The binder, a 119-residue nanobody (VHH), covered a patch of an Imm50 family immunity protein formed largely by β-strands and neighboring loops. This surface mixed charged side chains with small polar and nonpolar ones, and presented the rings of a histidine and a tyrosine. All structures were modeled, and every effect on binding described here is a prediction drawn from them rather than a measurement.

Target sequence: MAWASLLHNSEGISAVYGGDVPDLRDVQVHEVALLRDGPTLKIRLDLPGYPEAPPRKWALQGFNTVQVEFSFGALREVLVEGFSVEVRADISVGEEDGRVKLGVSAEGVRIEAVAETFYLSKISAYTDGPSSAL

Starting binder sequence: QVQLQESGGGLVQAGGSLRLSCAASERIFRAFPPGWYRQAPGKEREFVATIIGSEYRDYADSVKGRFTISRDNAKNTVYLQMNSLKPEDTAVYYCAASRRIGGKPYTYWGQGTQVTVSS

Predicted complex (target, then binder):
């Protein structure tokens, strides 16, 4: 709950999950990007739970996985140590002295950032099938 | 130095267009997502549009398809392109830059610019 309340545009999450927003533990991280515009850190990940009452468009498509892209803008500090083809992470988002603090922790991966803004830049759904990781 | 300054308001006939500009200081523009609000006589100030970062945009339902928000980061300026204007769009338009700190909104406001749409 605490992380969603720090979003500038939290309505994007609450429209999908209502008050039952999942924690960011053991999540699959797909992409971390650093952009000079801002500067910005973007992180794309799958949320660990699918909503009980999904938007009608998603329900009609038979989706089972929600993916989000978070952006941390006007970066003040960033550290990236490691990354891999498989990143299952615990993610923390907190507030300190009016700034947003990101922590990402996984085996062999440590990402930390301090930013002025935290916002949801994309939310979508898809079907995560039985395809094996090759 | 002025924190937020609007320009581009005026009188226009229904069906016409106006482009509003809001110049901001770099410090504010970088850390406080900008947007536009408006207040018609006798009404509360209402949200019109916001842009966060380079690509996230949101609009009030009453202006979707007619208004477009954009930004020029090199000039620390946000724009509101208003097309197909209606008399109901008559209001003072305010540039704003806002973020939450500890769950509370902190907002810088411009002085406002009058837009009047005649029938």

Residues are numbered sequentially along each chain, not by an antibody scheme. In the binder's first complementarity-determining loop (CDR1), R30 hydrogen-bonded to the backbone of target G38 and L75 and lay against A74, A31 met target E116, and P33 rested on target H8 and T117. In CDR2, I52 sat against target H8, N9 and Y119, with Y56 also on N9. Framework residue N73 hydrogen-bonded to target D37. In CDR3, R99 formed a salt bridge with target E116, and the backbone of G102 hydrogen-bonded to target E95.

## Design 1: S54D and G102T

Applied to the starting design, S54D and G102T were predicted to disfavor binding strongly. Binder S54 had grazed target D37, and the G102 backbone had bonded to target E95. The variant could not be placed reliably on the target, so its contacts were unknown. An aspartate beside D37 may have been repelled, and a β-branched threonine may have strained CDR3, but the effects were not separated.

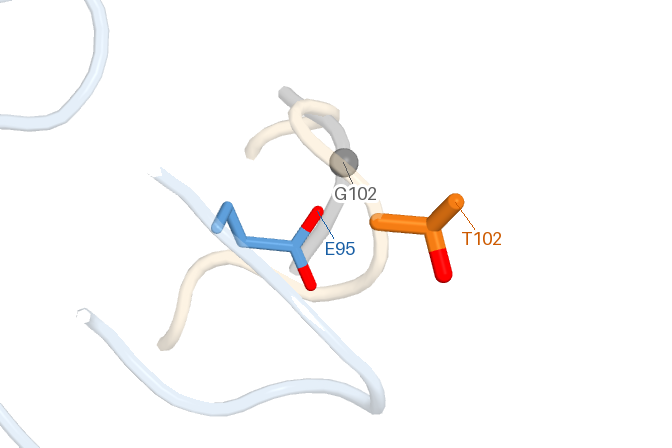
G102T near target E95, with the old side chain in gray, the new one in orange and target residues in blue. In every panel, a dashed line is a polar contact in that particular model; some don't hold up in repeat predictions, and the text doesn't count them.

## Design 2: I52A

With I52A, predicted binding weakened. The isoleucine had lain against target H8, N9 and Y119, and no dependable arrangement of the complex emerged without it. Alanine keeps only a methyl group, which was probably too short to cover the histidine and tyrosine rings.

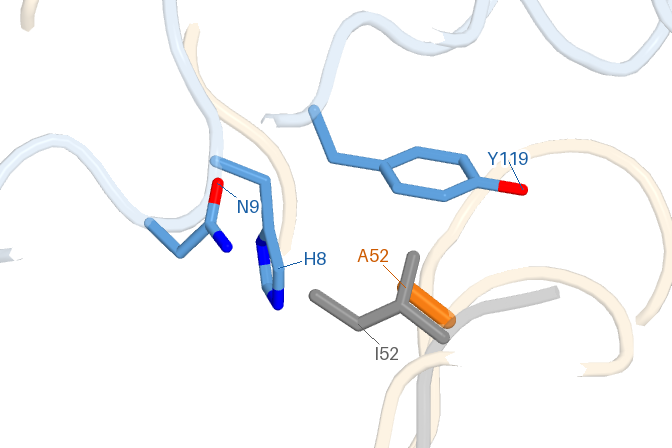
I52A with target H8, N9 and Y119.

## Design 3: Y56T and G102H

For Y56T with G102H, computed binding to the target was about steady. Binder position 56 exchanged its contact with target N9 for one with Y119. H102 kept the backbone hydrogen bond to target E95 and added further hydrogen bonding and close contact with that glutamate. These contacts brought no clear net benefit, and the starting design was retained.

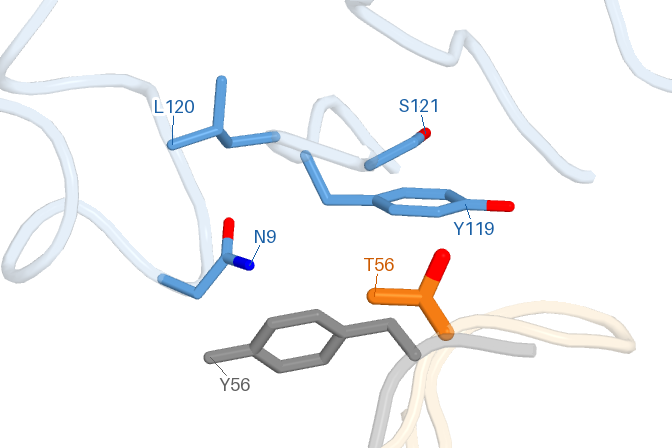
Y56T with target N9, Y119, L120 and S121.

## Design 4: Y56F and G102A

With Y56F and G102A, the modeled hold of the binder on the target loosened. The ring that had rested on target N9 lost its hydroxyl, and the glycine bonded to target E95 gained a methyl group. The new complex was too uncertain to show which mattered. Both positions had accepted other residues in design 3, so a strict need for tyrosine or glycine seemed unlikely.

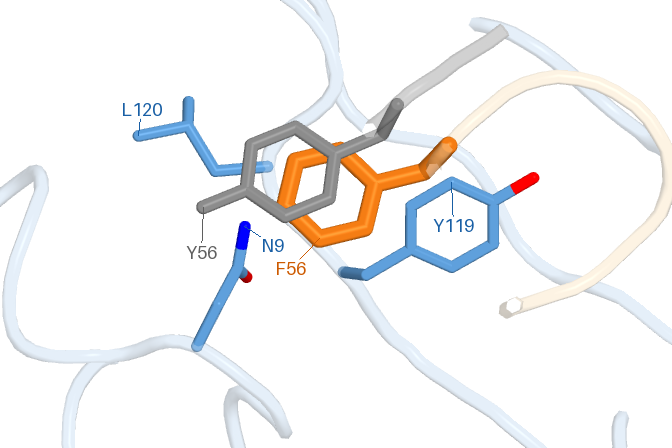
Y56F with target N9, Y119 and L120.

## Design 5: A31N and I101N

Applied to the best design so far, still the starting one, A31N and I101N disfavored predicted binding. Binder A31 had contacted target E116, while I101 had only brushed target E95 and G98. Both nonpolar side chains became amides, which are costly to bury without hydrogen-bond partners. That cost was a possible explanation, although the variant gave no trustworthy structure in which to check it.

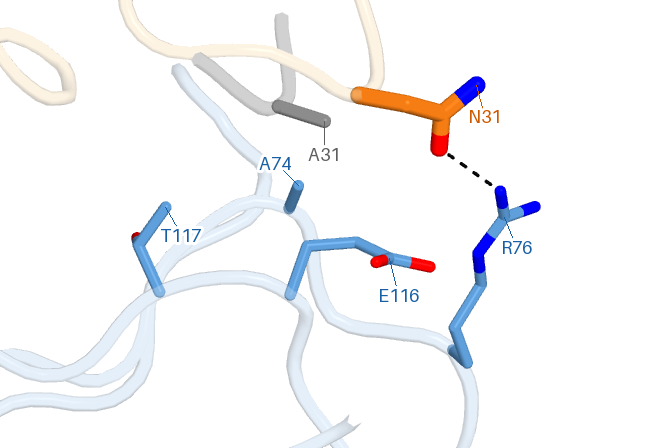
A31N with target A74, R76, E116 and T117.

## Design 6: Y56F and G103S

With Y56F and G103S, binding was predicted to weaken. Binder Y56 had lain on target N9, whereas G103 had made no lasting target contact, and the variant's placement was unresolved. A second loss involving Y56F cast suspicion on the phenylalanine. Each time, however, a CDR3 glycine had also been replaced, which could have altered the shape of that loop.

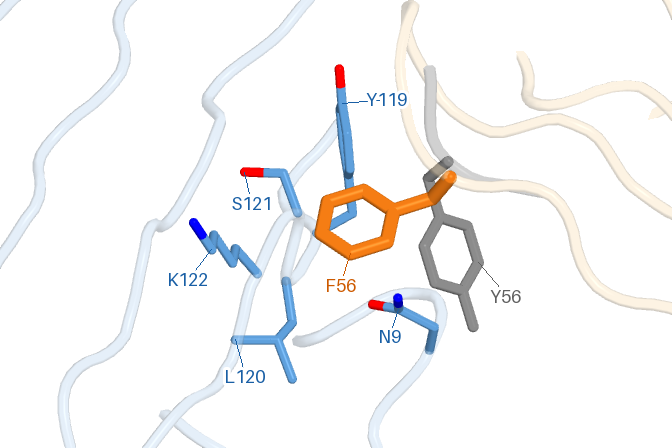
Y56F laid onto the earlier design's pose, with target N9, Y119, L120, S121 and K122.

## Design 7: A31H and R99Q

For A31H with R99Q, predicted binding to the target was lower. Both original residues had contacted target E116, R99 through a salt bridge, and the variant adopted no well-defined position. Neutral glutamine cannot form that salt bridge, making the lost charge a plausible cause. A poor fit of the histidine ring at binder position 31 could also have contributed.

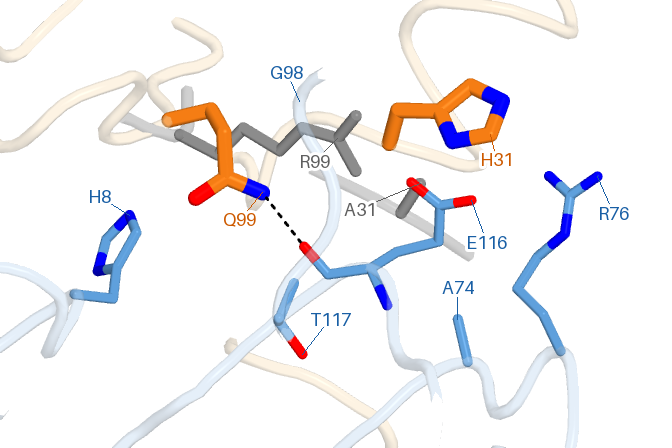
R99Q and A31H with target H8, A74, R76, G98, E116 and T117.

## Design 8: I52S

With I52S, the binder's computed hold on the target loosened. Isoleucine had covered target H8, N9 and Y119, but the contacts of the serine could not be established. Serine is both small and polar. Since nonpolar alanine had also fared worse, loss of bulk was the simplest shared explanation.

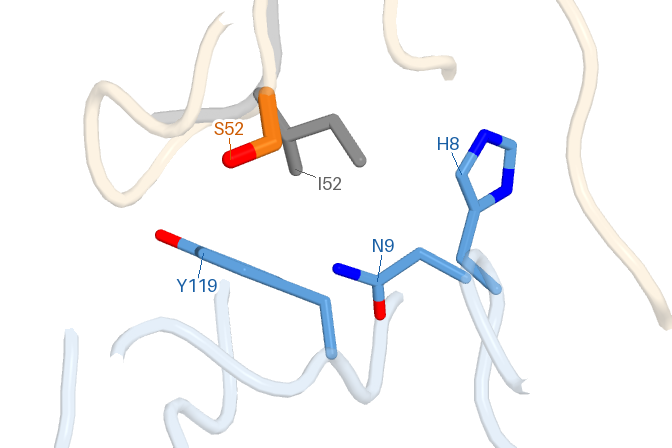
I52S laid onto the earlier design's pose, with target H8, N9 and Y119.

## Design 9: I52N and Y56L

Applied to the best design so far, I52N and Y56L were expected to disfavor binding. The original CDR2 side chains had both met target N9, with I52 also reaching H8 and Y119, and the altered complex could not be modeled with confidence. Asparagine probably replaced the hydrocarbon surface of isoleucine poorly, though the loss of the aromatic ring at position 56 may have shared the blame.

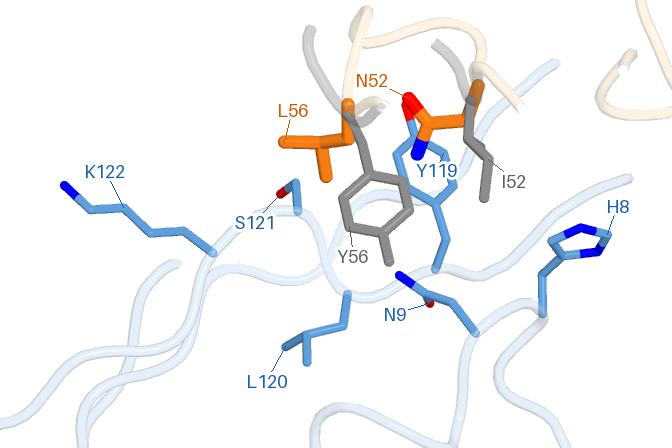
I52N and Y56L laid onto the earlier design's pose, with target H8, N9, Y119, L120, S121 and K122.

## Design 10: A31I

With A31I, predicted binding improved. Like the alanine before it, binder I31 lay against target E116, so the gain came without a new partner. Glutamate has a nonpolar stem beneath its charged tip, and the larger aliphatic side chain may have covered it more fully. A31I was carried forward in the new best design so far.

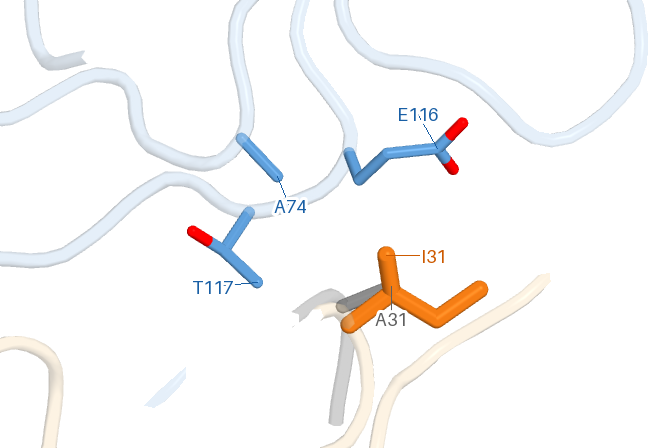
A31I with target A74, E116 and T117.

## Design 11: R30Q and S98T

For R30Q with S98T, modeled binding to the target was higher. In the A31I design, binder R30 had sat near the like charge of target R76, whereas Q30 only skimmed target G38, A74 and T117. Binder S98 had scarcely reached target H8, but T98, with its extra methyl group, settled against it. Elsewhere, binder R99 lost its close packing with target E116. Either relief of repulsion or better coverage of H8 could have explained the gain, and both substitutions were kept.

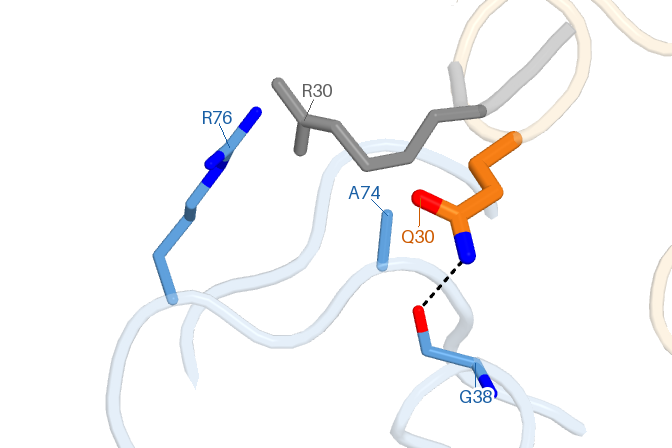
R30Q with target G38, A74 and R76.

## Design 12: I52L

With I52L, the predicted hold on the target was essentially unchanged. Leucine met target H8, N9 and Y119 as isoleucine had, suggesting that nonpolar bulk mattered more than branching. Packing was lost between binder S54 and target D37 and between binder Y56 and target Y119, but binder E55 also no longer lay near the like charge of target E69. These shifts may have offset one another, and I52 was retained.

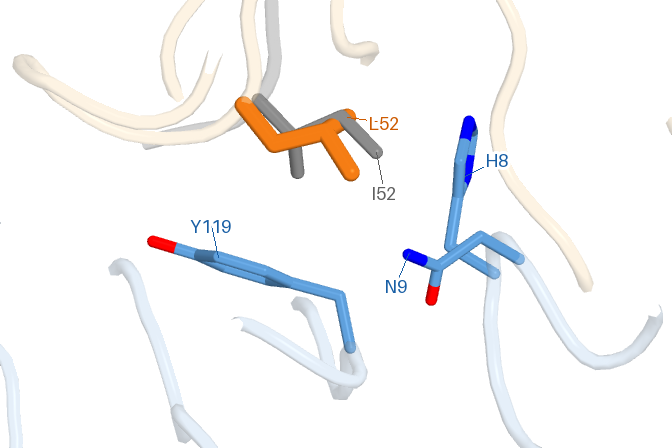
I52L with target H8, N9 and Y119.

## Design 13: Q30R

Applied to the best design so far, the reversion Q30R was roughly binding-neutral in the prediction. Light contacts with target G38, A74 and T117 gave way to an arginine near target R76 again, and binder R99 regained its packing with target E116. Because the advantage of design 11 survived the reversion, S98T was its more likely source. Q30 stayed in place.

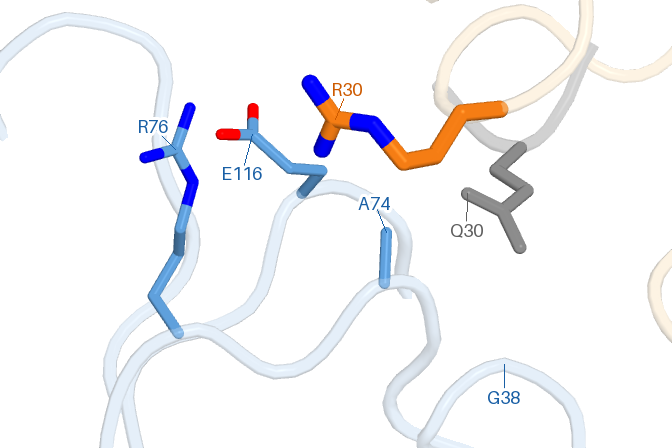
Q30R with target G38, A74, R76 and E116.

## Design 14: Q30D and P33F

With Q30D and P33F, computed binding held about steady. Binder D30, like the glutamine, made only glancing contact with target A74 and T117. F33 kept the proline's contacts with target H8 and T117 and extended to Y119, while binder Y56 lost its own contact with that tyrosine. One aromatic ring may simply have taken over from another, and neither substitution was adopted.

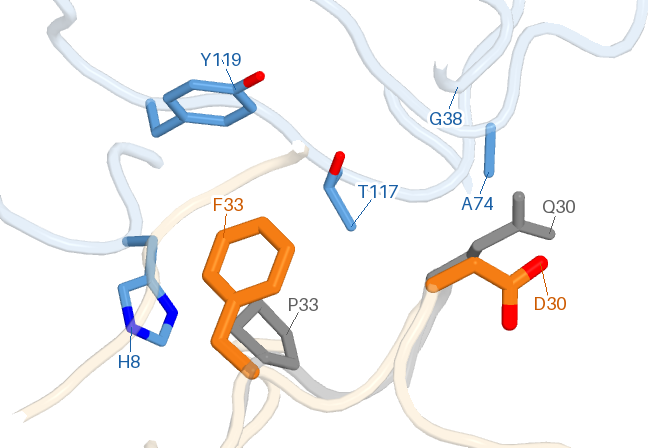
P33F and Q30D with target H8, G38, A74, T117 and Y119.

## Design 15: I52S and I101L

For I52S with I101L, predicted binding to the target was much lower. Binder I52 had covered target H8, N9 and Y119, and I101 had lightly touched target E95 and G98. No credible bound arrangement was found for the variant. I52S had been unfavorable alone in design 8 and was the likelier cause, although this pairing could not reveal the effect of the leucine.

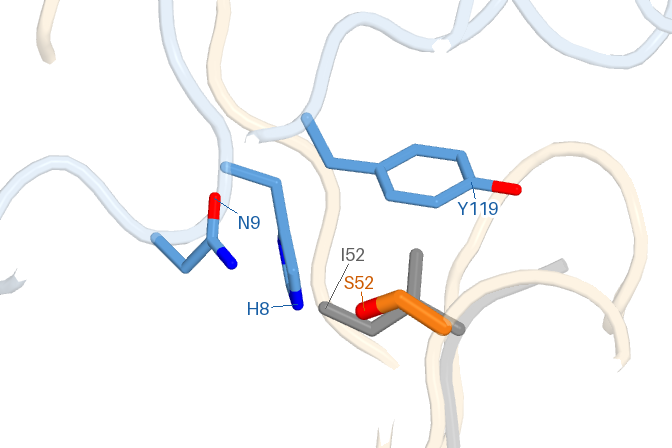
I52S with target H8, N9 and Y119.

## Design 16: R100K and I101L

With R100K and I101L, the modeled hold of the binder on the target tightened. Binder K100 stayed against target H8, as the arginine had, but its hydrogen bond moved from the backbone of target L7 to that of H8. L101 rested on target V100, a nonpolar pairing that replaced the isoleucine's marginal contacts with E95 and G98. Binder R99 also gained a hydrogen bond to the backbone of target E116. CDR3 appeared better seated, though neither substitution could be credited alone, and both were kept.

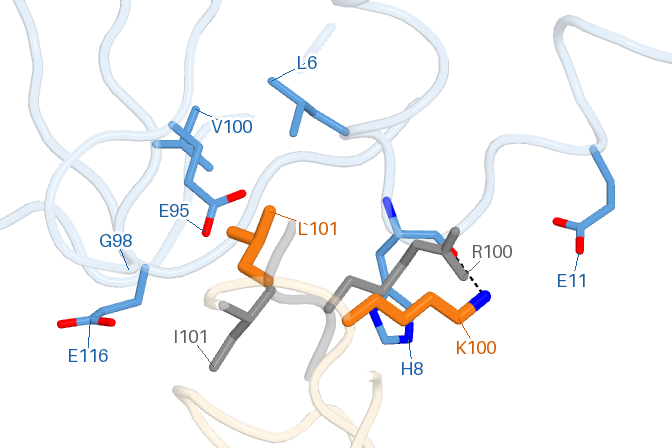
R100K and I101L with target L6, H8, E11, E95, G98, V100 and E116.

## The resulting binder and the target's preferences

Design 16 was the best overall, carrying R30Q, A31I, S98T, R100K and I101L. Its predicted binding was far better than that of the starting design, and its interface was modeled with moderate confidence.

Final binder sequence: QVQLQESGGGLVQAGGSLRLSCAASERIFQIFPPGWYRQAPGKEREFVATIIGSEYRDYADSVKGRFTISRDNAKNTVYLQMNSLKPEDTAVYYCAATRKLGGKPYTYWGQGTQVTVSS

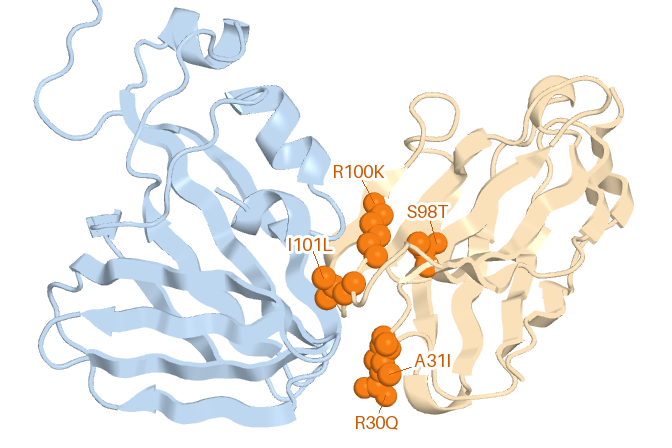
The whole final complex, with the target in pale blue, the binder in pale orange and the side chains that differ from the start as orange spheres.

The predictions favored a binder that closely covered target H8, N9 and Y119. The clearest requirement was a bulky aliphatic side chain, isoleucine or leucine, at binder position 52. Binder P33, T98 and K100 also gathered around H8, with threonine apparently preferred to serine at 98, while Y56 lay across target N9, Y119 and S121. Against target E116, isoleucine was favored over alanine at binder position 31. Leucine at 101, reaching target V100, was favored together with lysine at 100.

Polar contacts completed the modeled interface, although none was tested alone. Binder R99 paired its positive charge with target E116 and bonded to the backbone of G98 and E116. Binder S54 hydrogen-bonded to target D37, and the G102 backbone to target E95. Binder E55 formed a salt bridge with target K42 and a hydrogen bond with Y119, despite lying near E69. Position 30 was permissive, accepting glutamine, arginine or, alongside P33F, aspartate.

The predictions argued most directly against small or polar residues at binder position 52. On the weaker evidence of paired substitutions, they also discouraged an acidic residue at 54, loss of the charge at 99, asparagine or histidine at 31, asparagine at 101, phenylalanine or leucine at 56, threonine or alanine at 102, and serine at 103.